Scientist: The target is a TetR-like C-terminal domain-containing protein from Micromonospora.

Target sequence: TAWRDYARRHPGRYPAAQRVPDPADPEHVAAGRRALDTVYAILRGYGLTGDAAVDAARLFRSAVHGFITLEAAGGFGLPRGIDRSFDQLVAALDTAYRDWRS

Starting nanobody, numbered sequentially along the chain: QVQLQESGGGLVQPGGSLRLSCSASGSLIFLYVMGWYRQALGKQRELVANINILGSTKYIDSVKGRFTISRDNAKNMVYLQMNSLKPEDTAVYFCNARSPTSGGRPDARHYWGQGTQVTVSS

Structure prediction before any mutation:
Amino acid sequence: TAWRDYARRHPGRYPAAQRVPDPADPEHVAAGRRALDTVYAILRGYGLTGDAAVDAARLFRSAVHGFITLEAAGGFGLPRGIDRSFDQLVAALDTAYRDWRS
Amino acid sequence: QVQLQESGGGLVQPGGSLRLSCSASGSLIFLYVMGWYRQALGKQRELVANINILGSTKYIDSVKGRFTISRDNAKNMVYLQMNSLKPEDTAVYFCNARSPTSGGRPDARHYWGQGTQVTVSS
């Protein structure tokens, strides 16, 4: 049963920090924790710690989850390359984190 | 933007091992699905392995059990450990990054390194 839960999951669609872990699947819980730790480590590289890092991580989760979810639901119908828009989301996050007011 | 630089290619005997490295630069590169592709002379470029932010990996059947992809997000490095190399593995190997959107659609934007030659010959 646990290995079937592994086979049913598509962990590549969302960053682990945005997926609800399956508590019966210790590898998914561990993977989610590693992804979240990665996000906070990256934010520390921007100088974001404490409460600022929490807010920055929420920005990260909201933007990436929203983009992926809207794309999956067919929400991007205009004739613009979706991967180009994702690159702009990444650039916008980078700018926000470099200029973050703490 | 994303820039990728491979290293670690070379000449090796059948049964030998090589470790390819890819240095990635770019903002928030850990969001991207990182991978290795290869192109043998006269063939189309093919996926070898990829790895997402969760550490979940995918391999083509011909390399399963012999190759291992890994990533170090703190250093923005991606690795391909290649063991039990065969002459059929001879190719130029390319580091790759793509956005995680839509399961890697055929029109997905890819970022590529310049490639590193791996030659397996007796």

Colleague: All structures and outcomes here are computed, not measured, with each change judged by how a predictive model rates the interface.

Scientist: What does L54R+T101K do to the nanobody?

Colleague: It is predicted to bind worse. The changes add positive charge to CDR2 and CDR3, but neither this mutant nor the starting template docks reliably, so contacts cannot say why.

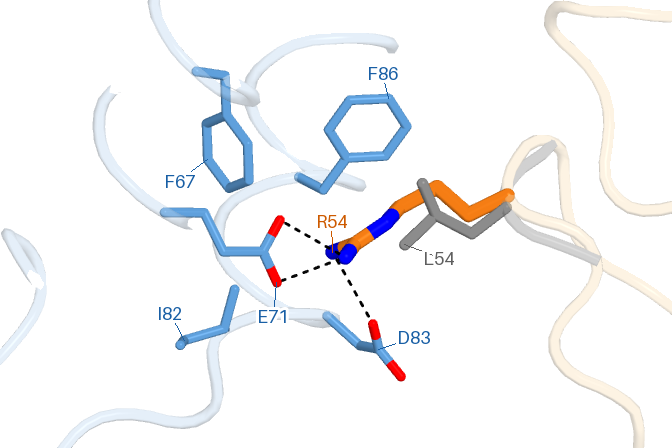
Binder change L54R with target F67, E71 and D83, showing the old side chain in gray, the new in orange and target residues in blue. Here and below, any dashes link polar atoms that lie close in one sampled model; the text goes by what most predictions agree on, which may be fewer bonds.

Scientist: And L54Q alone?

Colleague: Computed binding is about the same. The polar glutamine that replaces leucine finds no consistent partner on the target.

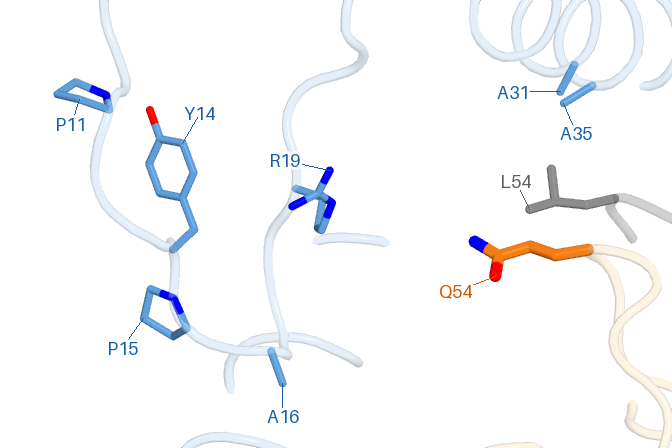
L54Q with target Y14, A31 and A35.

Scientist: What about Y32M, in CDR1?

Colleague: That is computed to be unfavorable. A flexible chain replaces the ring and hydroxyl, with no dependable pose to show which matters.

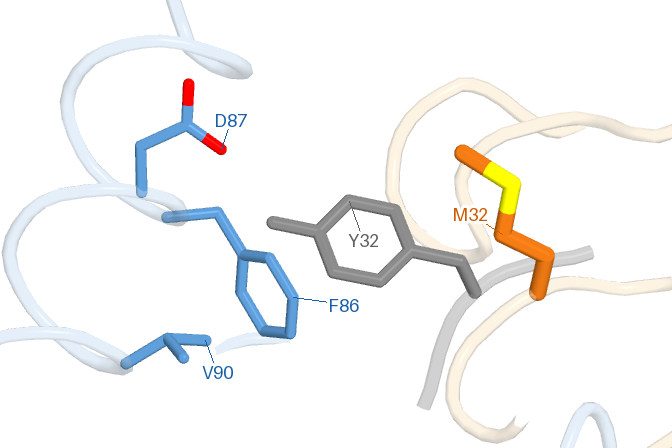
Y32M with target F86, D87 and V90.

Scientist: Suppose CDR2 takes I53F+S56W?

Colleague: The score hardly moves. Two added aromatic rings leave the docking uncertain, and the template stays.

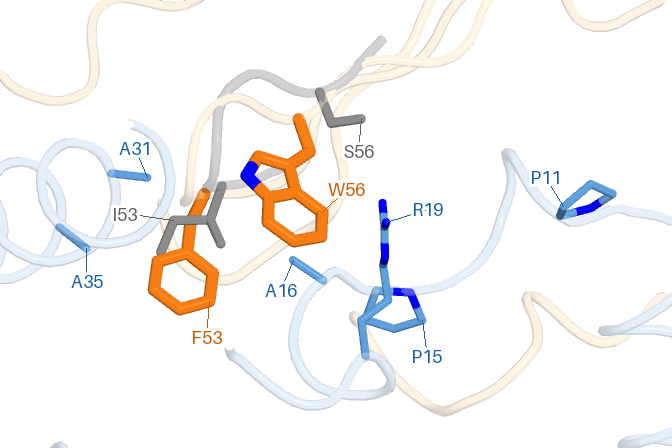
I53F+S56W with target P15, A16 and R19.

Scientist: How does S102R+D107R in CDR3 fare?

Colleague: Computed binding goes down. The loop becomes considerably more positive, but no trustworthy pose links that to the loss.

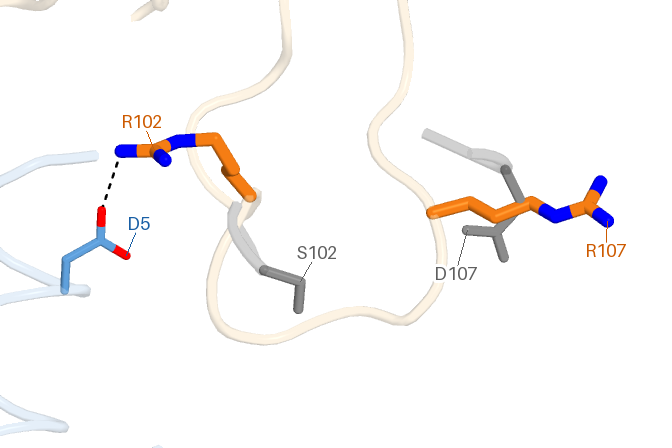
S102R+D107R with target D5, the old binder overlaid on the new pose.

Scientist: And F30W+Y32F in CDR1?

Colleague: It is inferior by the score. One ring grows and the other loses its hydroxyl. Placement remains unresolved, and the two effects cannot be separated.

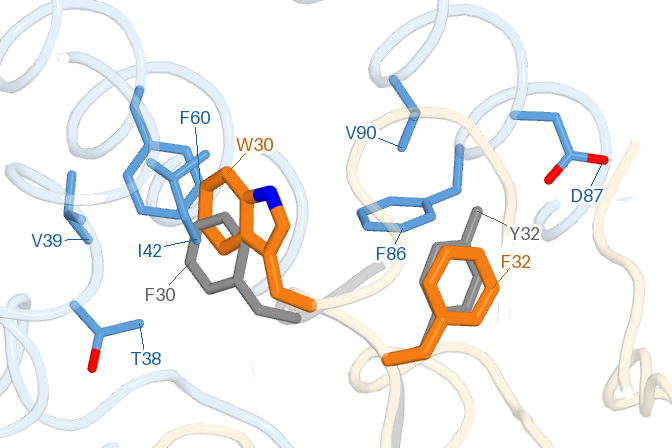
F30W+Y32F with target I42, F60 and D87.

Scientist: What happens with P100H+S102R?

Colleague: This mutant is predicted to bind worse. Losing proline may loosen CDR3, though both mutants carrying R102 have declined, and neither docks clearly.

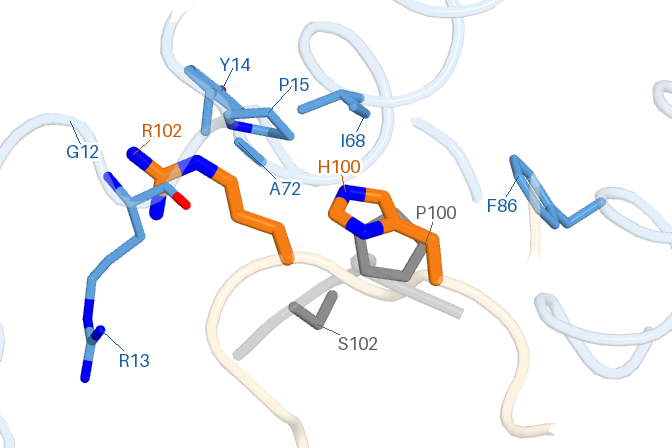
P100H+S102R with target Y14, I68 and F86.

Scientist: How about S27T+A108G?

Colleague: The pair is computed to be unfavorable. CDR1 gains a methyl group and CDR3 loses one, with no reliable contacts to explain the result.

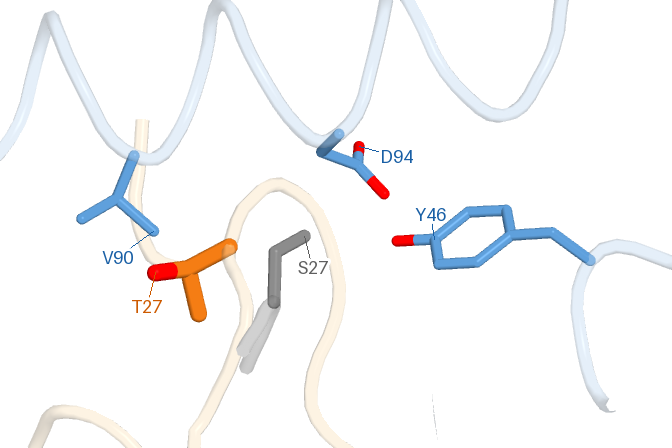
S27T with target Y46, V90 and D94.

Scientist: What does I53M do in CDR2?

Colleague: Computed binding goes up, and this mutant becomes the template. The nanobody now has a defined pose, although M53 only grazes target V64. So slight a contact explains little, but the flexible, unbranched methionine may let neighboring loops settle.

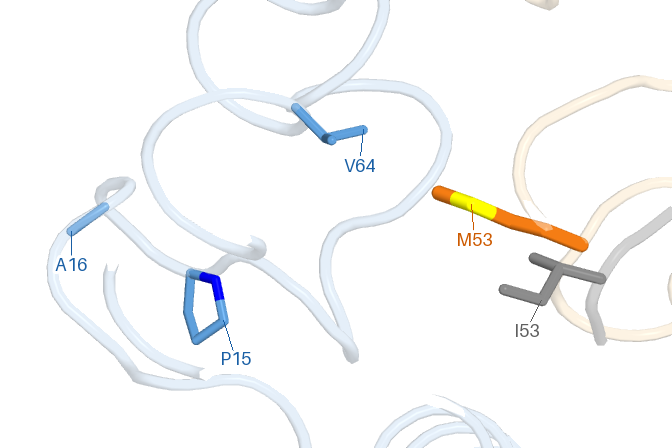
I53M with target P15, A16 and V64.

Scientist: On that template, what about S102Y+R105G in CDR3?

Colleague: It is predicted to bind about equally, so the template stays. Binder S102 gives up a hydrogen bond to target D83, and R105 a salt bridge to target E71. In exchange, Y102 lies against target R13, Y14, I68, E71 and A72, with backbone-mediated hydrogen bonds to Y14 and E71. Binder G103 also bonds to E71, and L54 meets target A31. Gains and losses seem to cancel.

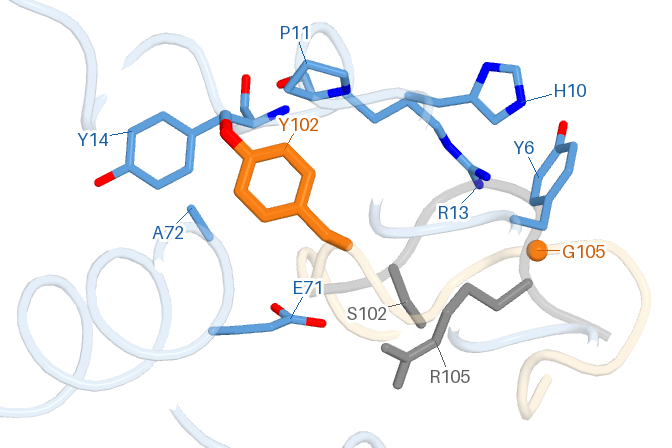
S102Y+R105G with target R13, Y14 and E71, the old binder overlaid on the new pose.

Scientist: And F30V+Y32F?

Colleague: That is inferior by the score, and the pose becomes uncertain. In the template, F30 rests against target T38, V39, I42 and F60, while Y32 touches target V90 and hydrogen-bonds to D87. Valine probably underfills the largely hydrophobic patch, and phenylalanine cannot make that bond. Either could be responsible.

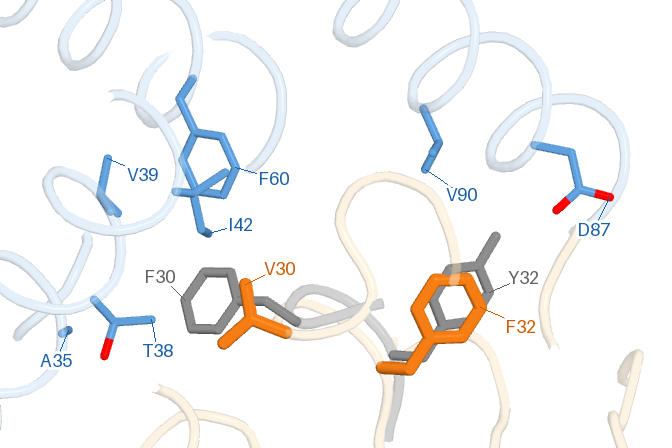
F30V+Y32F with target V39, F60 and D87.

Scientist: What comes of L28Y+F30L?

Colleague: Computed binding falls sharply, and no dependable pose remains. Binder L28, in CDR1, had nestled against target Y46, V90 and L93. Tyrosine adds bulk and a hydroxyl there while the neighboring F30 ring disappears, so neither change can take the blame alone.

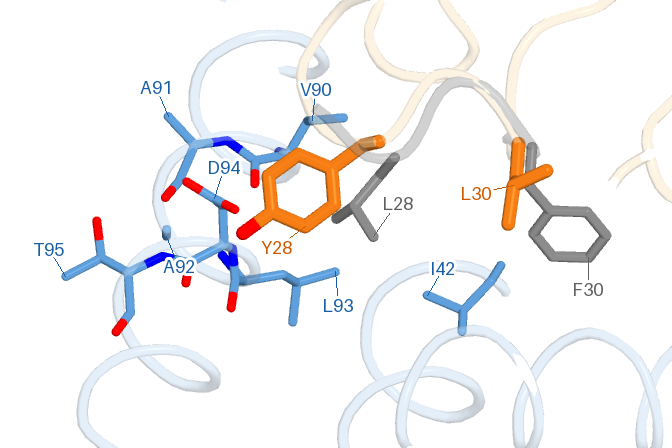
L28Y+F30L with target I42, V90 and L93, the mutant overlaid on the earlier pose.

Scientist: What about S27D by itself?

Colleague: It is predicted to bind far worse, with no settled placement. Binder S27 lies against target D94, so aspartate would bring two negative charges together. Repulsion is a plausible cause.

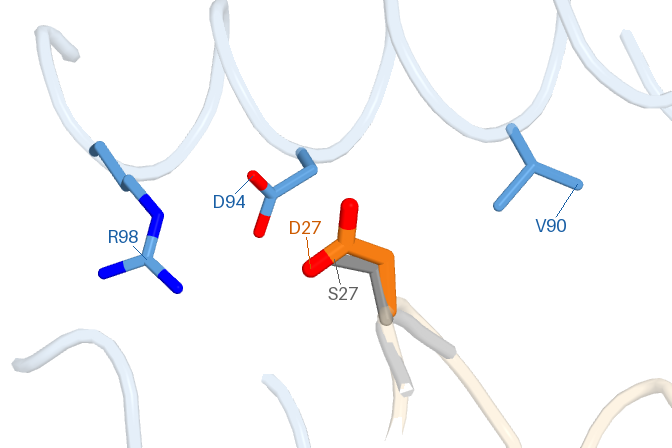
S27D with target V90, D94 and R98.

Scientist: How does Y32V+S99Y compare?

Colleague: It is computed to be strongly unfavorable, and docking turns unreliable. Valine cannot keep Y32's hydrogen bond to target D87. Meanwhile the small S99, which touches target F86 from CDR3, becomes much bulkier. This pair cannot distinguish a lost bond from crowding.

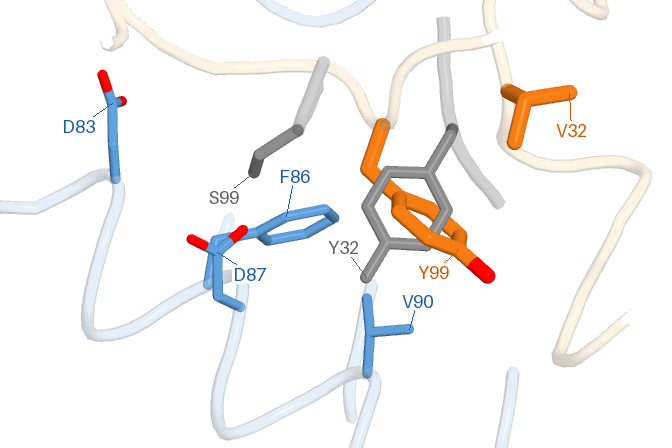
Y32V+S99Y with target F86, D87 and V90.

Scientist: And S99G+S102V?

Colleague: Computed binding drops, and the pose is no longer clear. Glycine removes the side chain beside target F86, and valine lacks a hydroxyl for S102's bond to target D83. Both could loosen CDR3's hold.

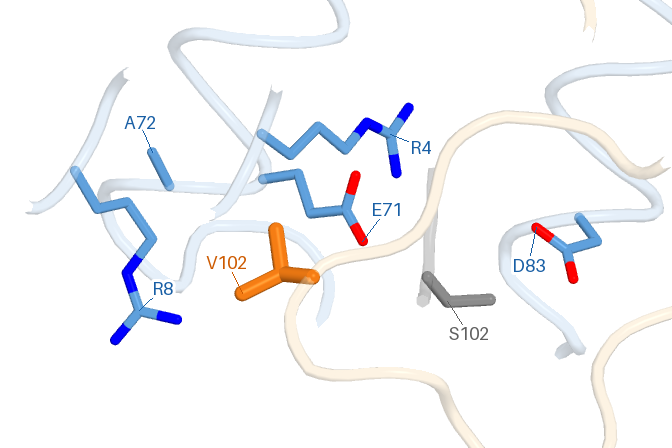
S102V with target E71, A72 and D83.

Scientist: What does L31M+Y32R do in CDR1?

Colleague: It is far inferior by the score and has no reliable pose. Binder L31 had fitted against target F60, V64 and F86, where methionine keeps the hydrophobic character but alters the shape. Arginine could in principle pair with target D87, yet may replace Y32's ring poorly beside V90. The cause stays open.

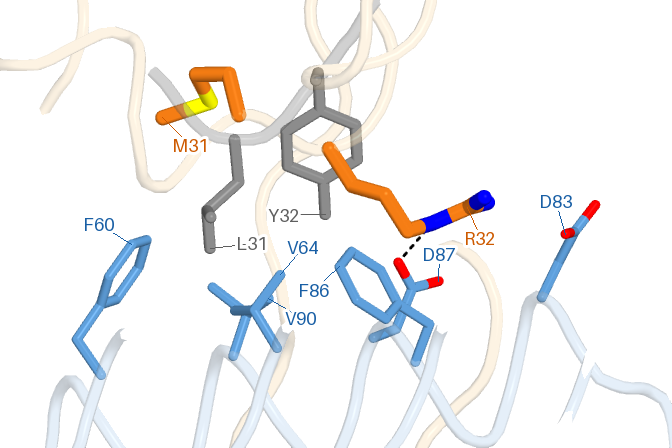
L31M+Y32R with target F60, F86 and D87.

Scientist: What about L28F+S99Y?

Colleague: Predicted binding is essentially unchanged, so the template stays. F28 keeps leucine's partners and adds target I42, F60, D94 and Y97. Y99 extends from target F86 to D83 and D87, hydrogen-bonding to the latter. The pose shifts, bringing binder L54 against target A31, but binder S27 leaves D94, and binder Y32 and Y111 lose their bonds to D87. Those losses may offset the broader packing.

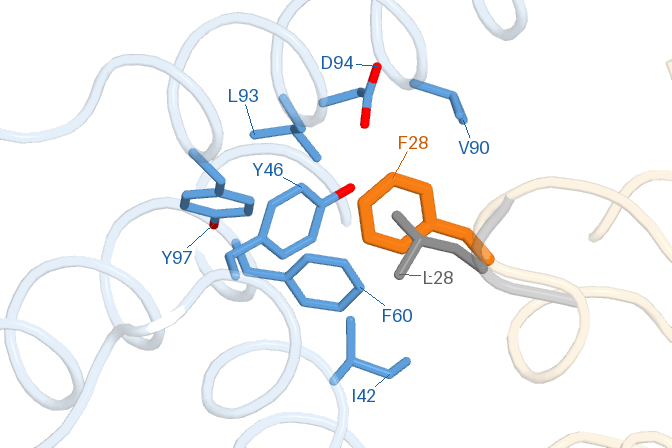
L28F with target Y46, F60 and Y97, the old binder overlaid on the new pose.

Scientist: And L28W+S99Y?

Colleague: This one is predicted to bind far better and becomes the template. W28 retains leucine's contacts with target Y46, V90 and L93, reaches F60 and Y97, and hydrogen-bonds to Y46. Y99 again lies along target D83, F86 and D87, bonding to D87. As the pose shifts, binder S27 leaves target D94, and binder L31 leaves target F60 and V64.

The previous mutant differs only at position 28, so tryptophan accounts for the advantage over it. Its broad indole presumably suits the hydrophobic patch while offering an NH that phenylalanine lacks. Y99's own contribution is not isolated.

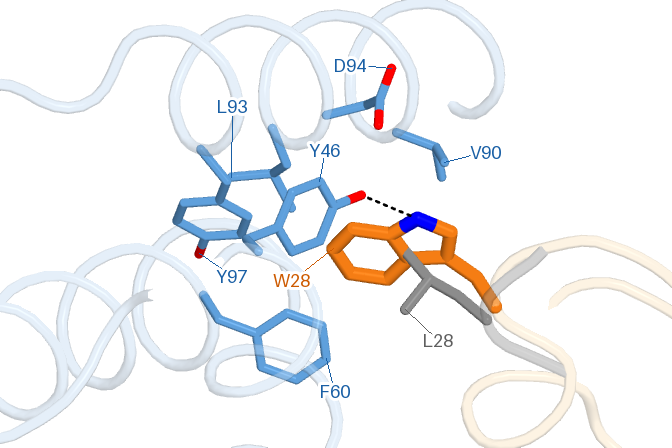
L28W with target Y46, L93 and Y97, the old binder overlaid on the new pose.

Scientist: What does L54Q do on this template?

Colleague: Computed binding goes down steeply. L54 only brushes target A31 and A35, and glutamine brushes just A35. The pose moves, and binder W28 even gains target I42 while L31 regains F60 and V64. These contacts do not explain the drop. The same change was neutral in the starting nanobody, which may have had no settled fit to disturb.

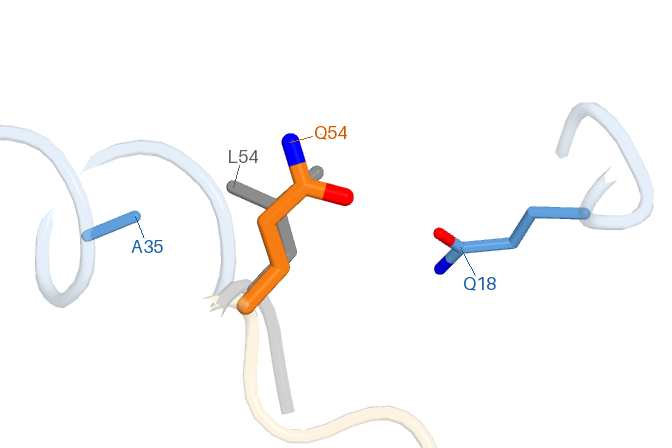
L54Q with target Q18 and A35.

Scientist: Which design comes out best overall?

Colleague: The one carrying L28W+I53M+S99Y, which has a confidently modelled interface and is predicted to bind far better than the start.

Its sequence: QVQLQESGGGLVQPGGSLRLSCSASGSWIFLYVMGWYRQALGKQRELVANINMLGSTKYIDSVKGRFTISRDNAKNMVYLQMNSLKPEDTAVYFCNARYPTSGGRPDARHYWGQGTQVTVSS

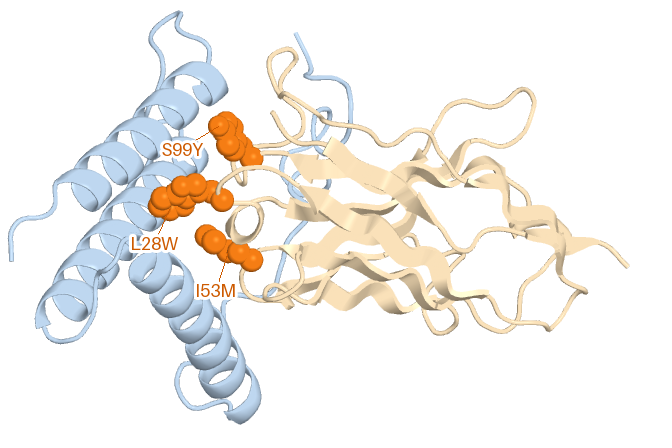
The final complex, with the target pale blue, the binder pale orange and side chains that differ from the start as orange spheres.

Scientist: So what does this target want from a binder?

Colleague: The predictions favor large hydrophobic side chains in CDR1. Tryptophan at 28 covers target Y46, F60, V90, L93 and Y97 and supplies a hydrogen bond. Binder F30 covers target T38, V39, I42 and F60, binder L31 meets target F86, and framework N73 touches target T38.

From CDR3, they favor packing combined with polar partners for the target's acids. Binder Y99, P100 and T101 gather around target F86. Hydrogen bonds join binder Y99, T101 and S102 to target D87, D83 and E71 respectively, and binder D107 to the backbone of target I82. Binder R105 forms salt bridges with target E71 and D83, and binder R109 with D87, though the mutants adding positive charge elsewhere all scored lower.

In CDR2, methionine at 53 and leucine at 54 are favored despite their faint contacts. The predictions argue against aspartate at 27 and, once the fit is established, glutamine at 54. Every mutant replacing F30 or Y32 also declined, though mostly alongside another change, so both are best kept.